Mutating a nanobody against an SRPBCC family protein

The target is an SRPBCC family protein from Pseudomonadota, possibly a single domain of it: MSQQRIDVVQEFRKPVEEVFAYLADHNNLTKVFGIPVKRVRDGQGDVNGVGSVRSMGFAPLAVEETVVGVVQNQSIDYEITRGGGPLKNHHGRLTFTKTASGSRVQWSITFESPLPVVGTVVRQVLKQGLSMGLRKIA

The starting binder is a nanobody (VHH): QVQLQESGGGLVQAGGSLRLSCAASGTITRLDPMGWYRQAPGKEREFVATIFYSGFAAYADSVKGRFTISRDNAKNTVYLQMNSLKPEDTAVYYCAVISLRDLTKVYWGQGTQVTVSS

Folding the sequences together gives this model.
């Protein structure tokens, strides 16, 4: 299994609360990734909170991702819970930090791939997609 | 299954340009990205660029801004336009198709040599 890690950092000239609210809303992620994203199950108490699920992408590569942790205005953790093919142990984390001029988001993704070439392509595609998407909404 | 025919490699002076082509025959779904990898002498094979049927492309940092990947979906052909070539770009360039549907198959071309003289 080939271990893969993505870390993308984007500065924003917006308050951390605004950036958090935007990225926590599953349905906004279409603009970040440029692919279909839709909430398919509401979370407990908060439709985008812990236990909520989003569907992402096109069949047969569509995945479902479940929010497994939220610290308001600070972090969101999620995992693939359906799909993802041969990828294993996927975990995503967004970290939000106040800065002097606004806020900063670090988007970290880890996963494992049984084929190093496949893992590398997935890593590079995700890295570029996140970088471009976060820059576009900054 | 899938067979890949590469062309366009050769010898070029630093600062020059080359265009690589890779024609695929056999069954390619619109979910199977096509791409380029390279291997320099004594080094591991490294990712260069990939492109999906939709036109979405991703690049290694070392080539971003200098190389452009494109594809002709009607011909199942992927191209790599390499501009501002450097001696560090000297490598065997391999075309690859990754079957993301079954996630166990990578189809490789034979490779084409690119040599960039200083």
């Amino acid at each position: 299994m080939s271990q893969q890690r993505i870390d993308v950092v984007q500065e924003f000239r917006k308050p951390v609360e605004e950036v958090f609210a935007y990225l926590a809303d599953h349905n906004n992620l279409t603009k970040v990734f440029g692919i279909p994203v839709k909430r398919v199950r509401d979370g407990q108490g908060d439709v985008n909170g812990v236990g909520s699920v989003r569907s992402m992408g096109f069949a047969p590569l569509a995945v479902e991702e479940t929010v497994v942790g939220v610290v308001q205005n600070q972090s969101i953790d999620y995992e693939i819970t359906r799909g993802g093919g041969p990828l294993k142990n996927h975990h995503g984390r967004l970290t939000f930090t106040k800065t002097a001029s606004g806020s900063r988001v670090q988007w970290s993704i880890t996963f494992e791939s049984p084929l190093p070439v496949v893992g590398t392509v997935v890593r590079q595609v995700l890295k570029q997609g996140l970088s471009m998407g976060l820059r576009k909404i900054a | 299954q899938v067979q890949l025919q590469e062309s366009g490699g050769g010898l070029v002076q630093a600062g020059g340009s080359l265009r690589l082509s890779c024609a695929a025959s056999g069954t390619i779904t619109r979910l199977d990205p096509m791409g380029w990898y390279r291997q320099a002498p004594g080094k591991e094979r490294e990712f260069v660029a990939t492109i999906f049927y939709s036109g979405f492309a991703a690049y290694a940092d070392s080539v971003k801004g200098r190389f452009t990947i494109s594809r002709d979906n009607a011909k199942n052909t992927v191209y790599l336009q390499m501009n501002s070539l450097k001696p560090e770009d000297t490598a065997v360039y391999y075309c690859a198709v990754i079957s993301l549907r079954d996630l166990t198959k990578v189809y490789w071309g034979q490779g084409t040599q690119v040599t960039v003289s200083s």

The site centers on a helical stretch of the target, where the nonpolar Val117, Val118, Val121, Val125 and Met132 lie among Thr120, Gln124, Gln128 and Gly129. Nearby loops add Pro60, Leu61, Pro86 and Leu87. The nanobody meets this surface with its three binding loops, the CDRs, and part of its framework. Numbering is sequential along each chain and follows no antibody scheme.

All structures and changes in binding here are computed, and none is confirmed by experiment. Each step mutates the best design so far and is compared with it, and only improvements are carried forward.

1. What does Asp32Asn do in CDR1? The binder's Asp32 has no steady contact with the target. The mutation is predicted to be severely damaging, and the model no longer places the nanobody with confidence. The contacts do not explain why removing this charge matters.

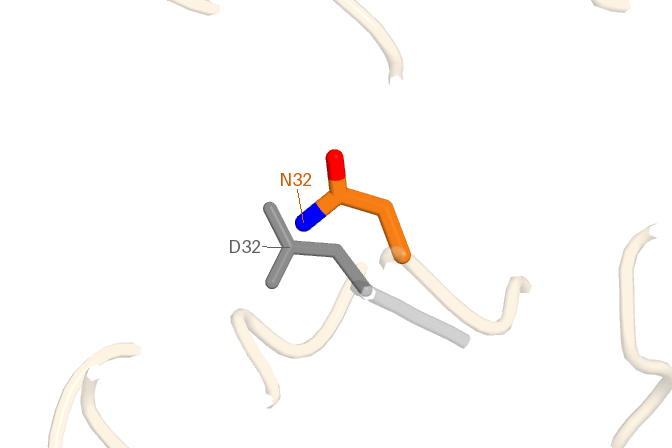
Asp32Asn, with the old side chain in gray and the new one in orange; target residues, blue in the close-ups, are too distant to appear here. In every panel, a dashed line is a polar contact in that particular model; the text follows the consensus of the predictions, so the two can differ.

2. Can serine stand in for an aromatic ring in CDR2, as Phe56Ser? The binder's Phe56 rests against the target's Val125. The predicted effect is strongly negative, with no reliable bound structure. Serine is small and polar, so it probably cannot cover the helix as the ring does.

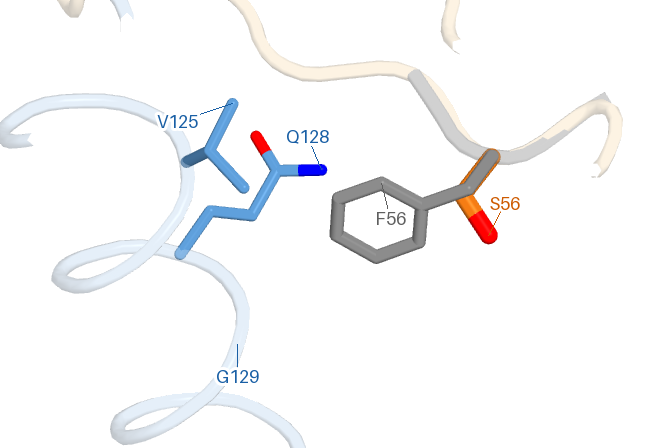
Phe56Ser, overlaid on the earlier design's pose, with target residues Val125, Gln128 and Gly129.

3. What about Ala57Val, next door? The binder's Ala57 forms a hydrogen bond to the target's Gln128 through its backbone. The variant is far less likely to bind, by the model, and its placement is uncertain. Valine has the same backbone groups, but its branched side chain may alter the local shape of CDR2.

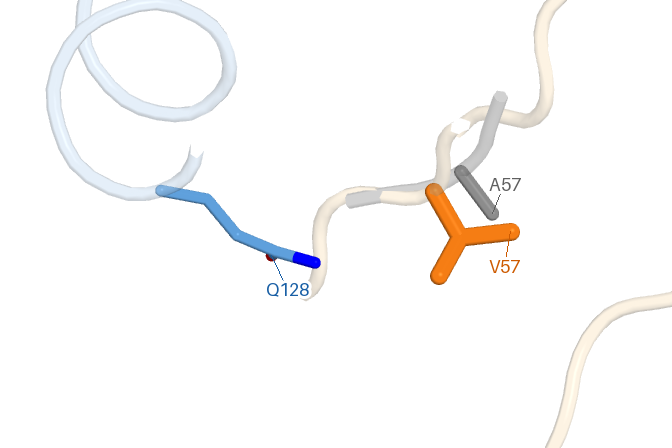
Ala57Val beside the target's Gln128.

4. How does CDR3 respond to Ile98Thr? The binder's Ile98 packs against Val121 on the target helix. The mutation is predicted to impair binding greatly, and no convincing complex emerges. Threonine is shorter and carries a hydroxyl, which likely makes it a poor partner for a nonpolar valine.

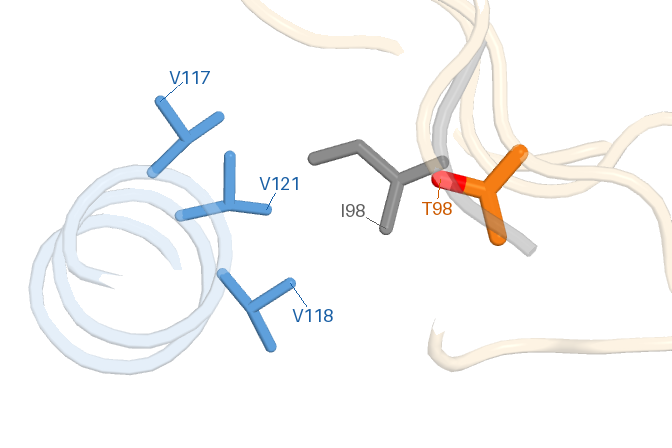
Ile98Thr, overlaid on the earlier design's pose, with target residues Val117, Val118 and Val121.

5. What happens with a larger side chain in CDR1, as Leu31Tyr? The binder's Leu31 touches Leu61 in a target loop. The predicted effect is sharply negative, and the model cannot settle on a binding position. Tyrosine's rigid ring and polar tip may fit this leucine pairing poorly.

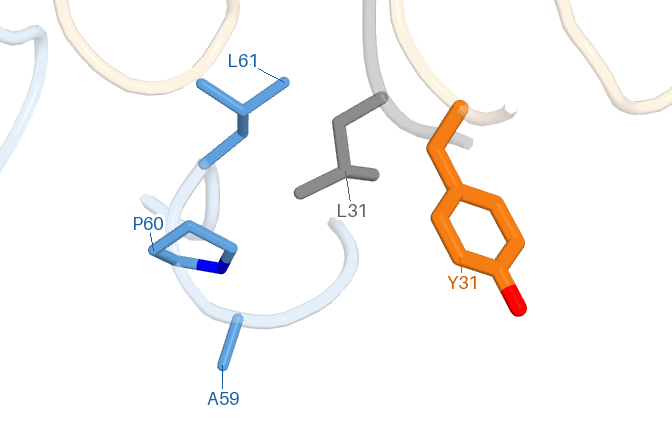
Leu31Tyr, overlaid on the earlier design's pose, with target residues Ala59, Pro60 and Leu61.

6. And with a smaller one, as Leu31Ala? This trims the same binder leucine that meets the target's Leu61. It too is predicted to be severely damaging, leaving no dependable pose. Alanine probably falls short of the loop, and together the two variants suggest a need for a medium-sized nonpolar side chain.

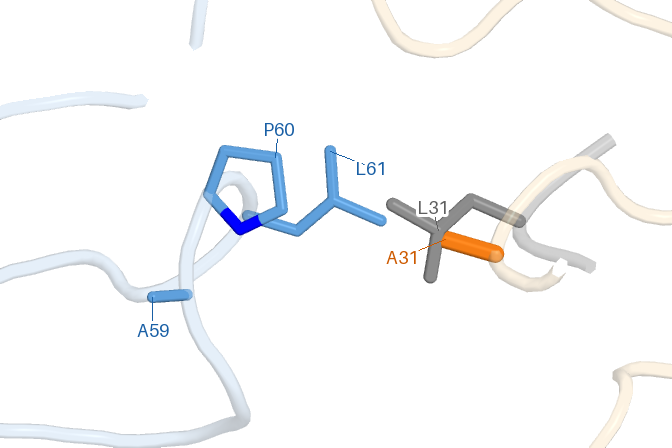
Leu31Ala near the target's Ala59, Pro60 and Leu61.

7. How does Phe56Gln fare? It puts a long, flexible amide in place of the binder's ring on the target's Val125. By the model, binding becomes much less likely, and the arrangement of the complex is unresolved. Glutamine reaches farther than serine, so length alone seems unable to replace a broad nonpolar face.

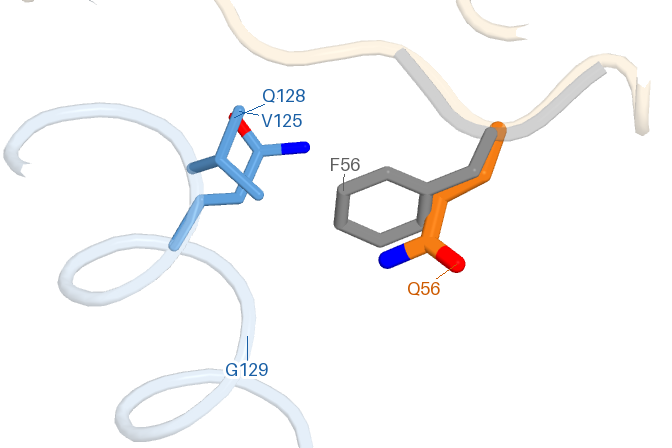
Phe56Gln, overlaid on the earlier design's pose, with target residues Val125, Gln128 and Gly129.

8. What does Ala58Asn change in CDR2? The binder's Ala58 sits against the target's Val125 and Gln128. The mutation is predicted to impair binding severely, and the nanobody cannot be confidently positioned. Asparagine may simply be too large for a spot so close to the helix.

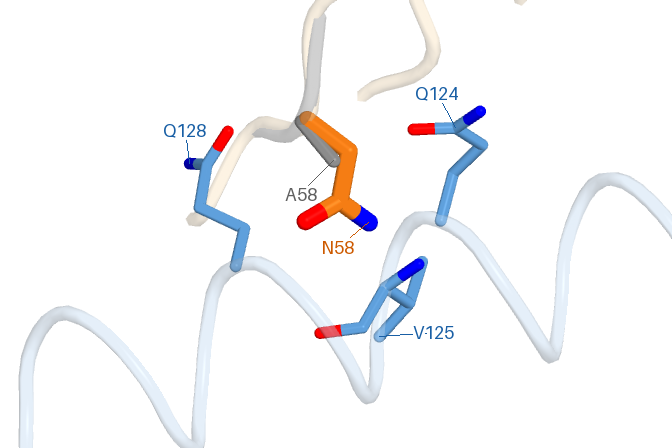
Ala58Asn, overlaid on the earlier design's pose, with target residues Gln124, Val125 and Gln128.

9. What follows from Pro33Ala in CDR1? The binder's Pro33 makes no lasting contact with the target. The mutation is predicted to be tolerated, with about the same binding, so the starting design stays in place. Ala33 has no steady contact either. Elsewhere, the binder's Tyr37 gains a hydrogen bond to the backbone of the target's Val117, and its Thr50 and Leu103 meet the target's Val121 and Val118, respectively. Its Ala58 loses touch with the target's Gln128.

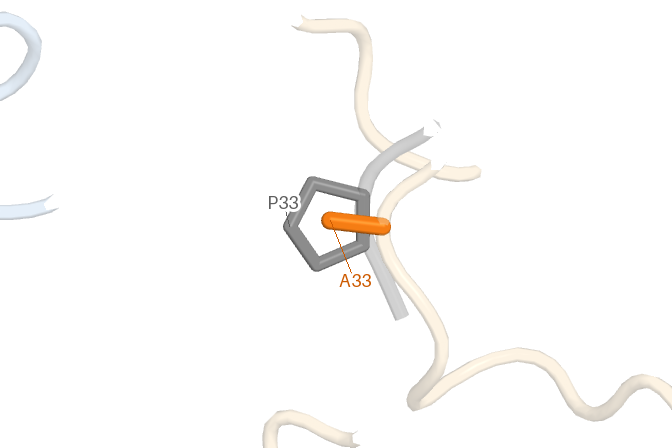
Pro33Ala, with no target residue near enough to be drawn.

10. What about Pro33Leu? This replaces the same proline, which has no steady target partner, with a longer nonpolar side chain. It is predicted to improve binding and becomes the best design so far. Leu33 only grazes the target's Val121. The binder's Thr50 and Leu103 again reach the target's Val121 and Val118, while its Phe56 trades the target's Val125 for Met132. The Thr50 and Leu103 contacts also appear with alanine, so the gain may owe more to leucine's extra bulk or the shift at Phe56.

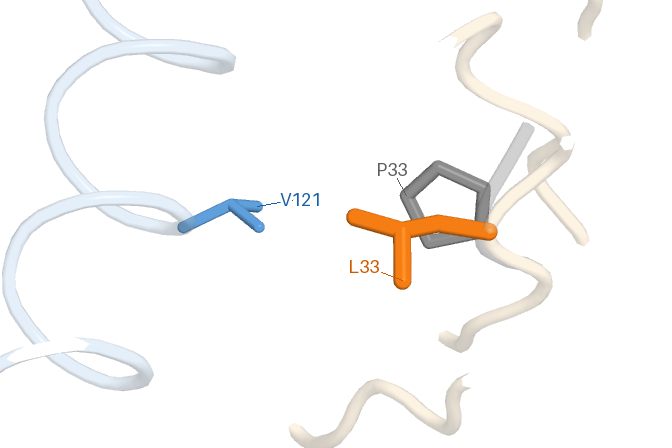
Pro33Leu beside the target's Val121.

11. With Leu33 carried forward, what does Phe56Thr do? The binder's Phe56 now lies against the target's Gln128 and Met132. The predicted effect is negative. Thr56 holds no steady contact, and the binder's Ala58 parts from Gln128. Threonine is probably too short to span this part of the helix.

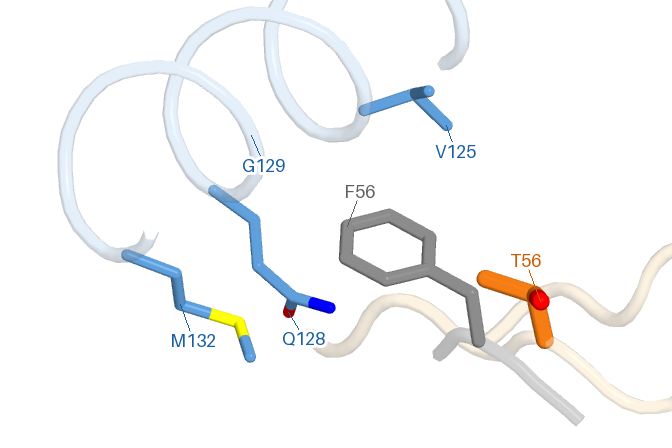
Phe56Thr with the target's Val125, Gln128, Gly129 and Met132.

12. How does an added hydroxyl in CDR2 behave, as Phe52Tyr? The binder's Phe52 presses on the target's Val125. The mutation is predicted to be highly damaging. Tyr52 has no stable target contact, and the binder's Phe56 loses the target's Met132. The space near Val125 may be too tight for the extended ring.

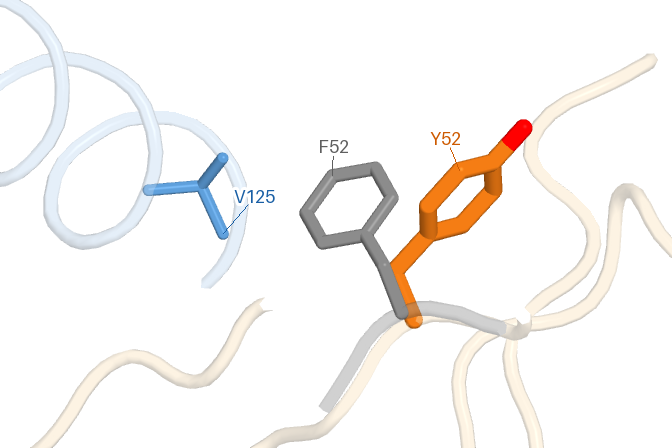
Phe52Tyr beside the target's Val125.

13. What about a double ring there, as Phe52Trp? Again the binder residue being replaced is the phenylalanine on the target's Val125. The variant is far less likely to bind, by the model. As with tyrosine, the new residue keeps no steady contact and the binder's Phe56 comes away from the target's Met132. Both replacements are larger than phenylalanine, which points to crowding.

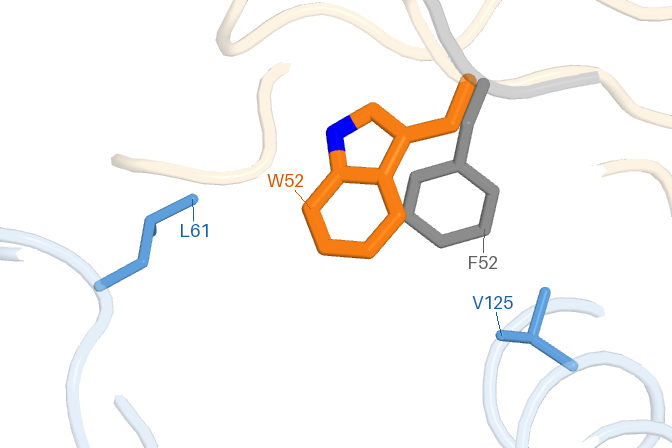
Phe52Trp with the target's Leu61 and Val125.

14. Can a different ring serve in Phe56His? The binder's Phe56 covers the target's Gln128 and Met132. The mutation is predicted to impair binding. His56 makes no consistent contact with the target, suggesting that a smaller, more polar ring cannot do phenylalanine's job even though it is aromatic.

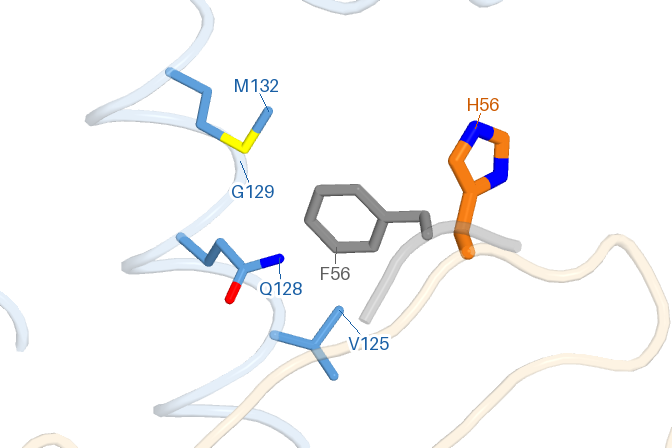
Phe56His with the target's Val125, Gln128, Gly129 and Met132.

15. What does Phe52Leu bring? It swaps the binder's ring on the target's Val125 for a smaller aliphatic side chain. The mutation is predicted to be advantageous and joins Leu33 in the best design so far. Leu52 keeps the Val125 contact, the binder's Phe56 regains Val125, and its Leu31 reaches the target's Pro60. The backbone hydrogen bond from the binder's Ala57 to the target's Gln128 disappears, as does a salt bridge between the binder's Asp61 and the target's Lys127. Leucine may let the nonpolar surfaces fit closely enough to outweigh those losses.

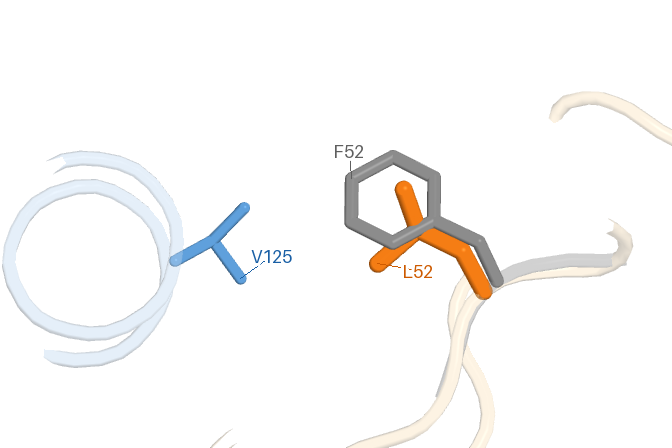
Phe52Leu beside the target's Val125.

16. How does Leu100Tyr play out in CDR3? The binder's Leu100 leans on the target's Leu61. The predicted effect is roughly neutral, so leucine stays. Tyr100 still touches Leu61 and adds a hydrogen bond to its backbone. However, the binder's Leu31 loses the target's Pro60, and its Leu52 and Phe56 lose the target's Val125. The gain and the losses plausibly cancel.

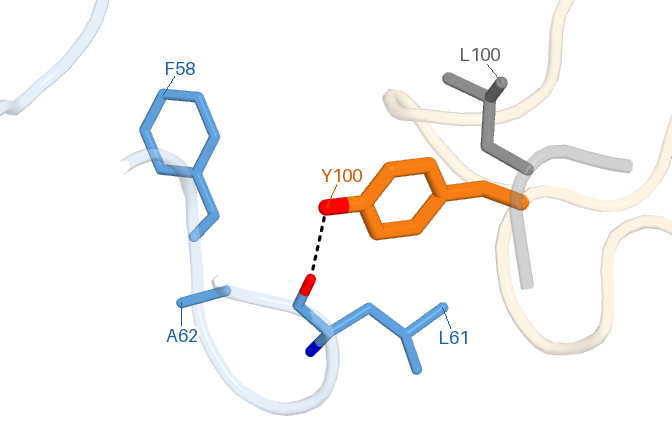
Leu100Tyr with the target's Phe58, Leu61 and Ala62.

17. What does a hydroxyl do in Phe56Tyr? By now the binder's Phe56 spans the target's Val125, Gln128, Gly129 and Met132. The mutation is predicted to impair binding greatly. Tyr56 hydrogen-bonds to the backbone of Val125 and Gly129 and still lies on Gln128 and Gly129, but no longer packs against Val125 or Met132. The binder's Leu31, Leu52 and Ala58 also lose the target's Pro60, Val125 and Gln124, respectively. Accommodating the hydroxyl probably disturbs the fit across the interface.

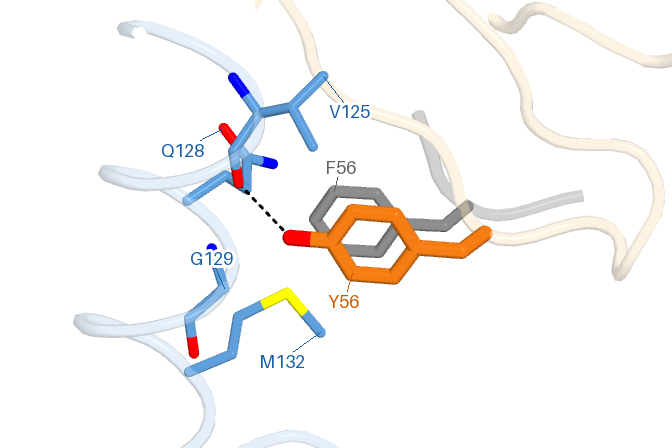
Phe56Tyr with the target's Val125, Gln128, Gly129 and Met132.

18. How does Ala58Val compare? The binder's Ala58 nestles among the target's Gln124, Val125 and Gln128. The variant is less likely to bind, by the model. Val58 keeps the same partners, but the binder's Phe56 loses Val125. Since polar asparagine and nonpolar valine both fare poorly here, size is the likely problem.

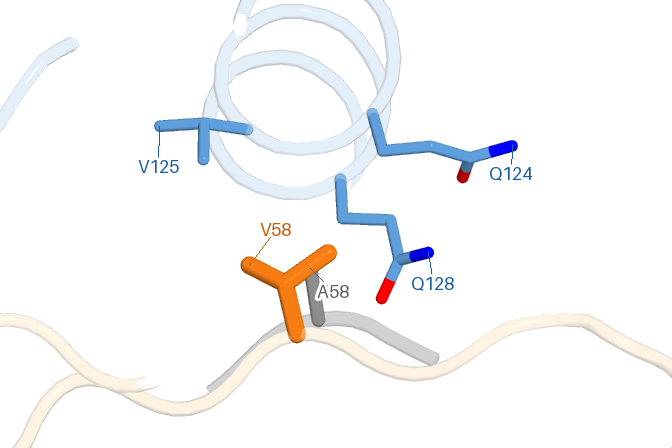
Ala58Val with the target's Gln124, Val125 and Gln128.

The best design overall carries Pro33Leu/Phe52Leu: QVQLQESGGGLVQAGGSLRLSCAASGTITRLDLMGWYRQAPGKEREFVATILYSGFAAYADSVKGRFTISRDNAKNTVYLQMNSLKPEDTAVYYCAVISLRDLTKVYWGQGTQVTVSS

By the model, it is far more likely to bind than the starting nanobody, although confidence in its predicted interface is only moderate.

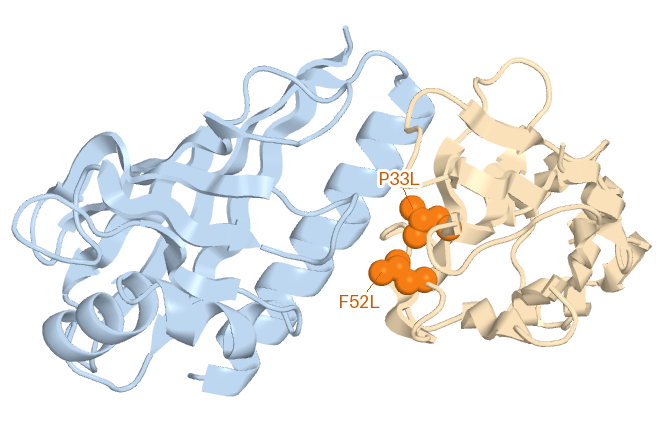
The whole final complex, with the target in pale blue, the binder in pale orange and the side chains from Pro33Leu/Phe52Leu as orange spheres.

For this target, the predictions favor a closely fitted nonpolar surface along the valines of the helix. The binder's framework residues Tyr37, Phe47 and Trp108, together with Thr50, Ile98 and Val106, cover the target from Val117 to Gln124. Its Leu52, Phe56 and Ala58 continue that cover to the target's Met132. On the flanks, the binder's Leu31 and Leu100 meet the target's Leu61 loop, and its Leu103 and Thr104 meet the Pro86 loop. Hydrogen bonds link the binder's Tyr37 to the backbone of the target's Val117, and the backbone of its Tyr59 to the target's Gln128.

Among the binder residues tried, the predictions favor leucine at 31, 33 and 52, phenylalanine at 56, alanine at 57 and 58, and isoleucine at 98. They also favor keeping Asp32, although it has no steady target contact. They argue against larger rings at 52, extra bulk at 57 or 58, a much larger or smaller residue at 31, and polar replacements at 56 or 98. A new hydrogen bond that comes at the expense of nonpolar packing brings no predicted gain at either 56 or 100.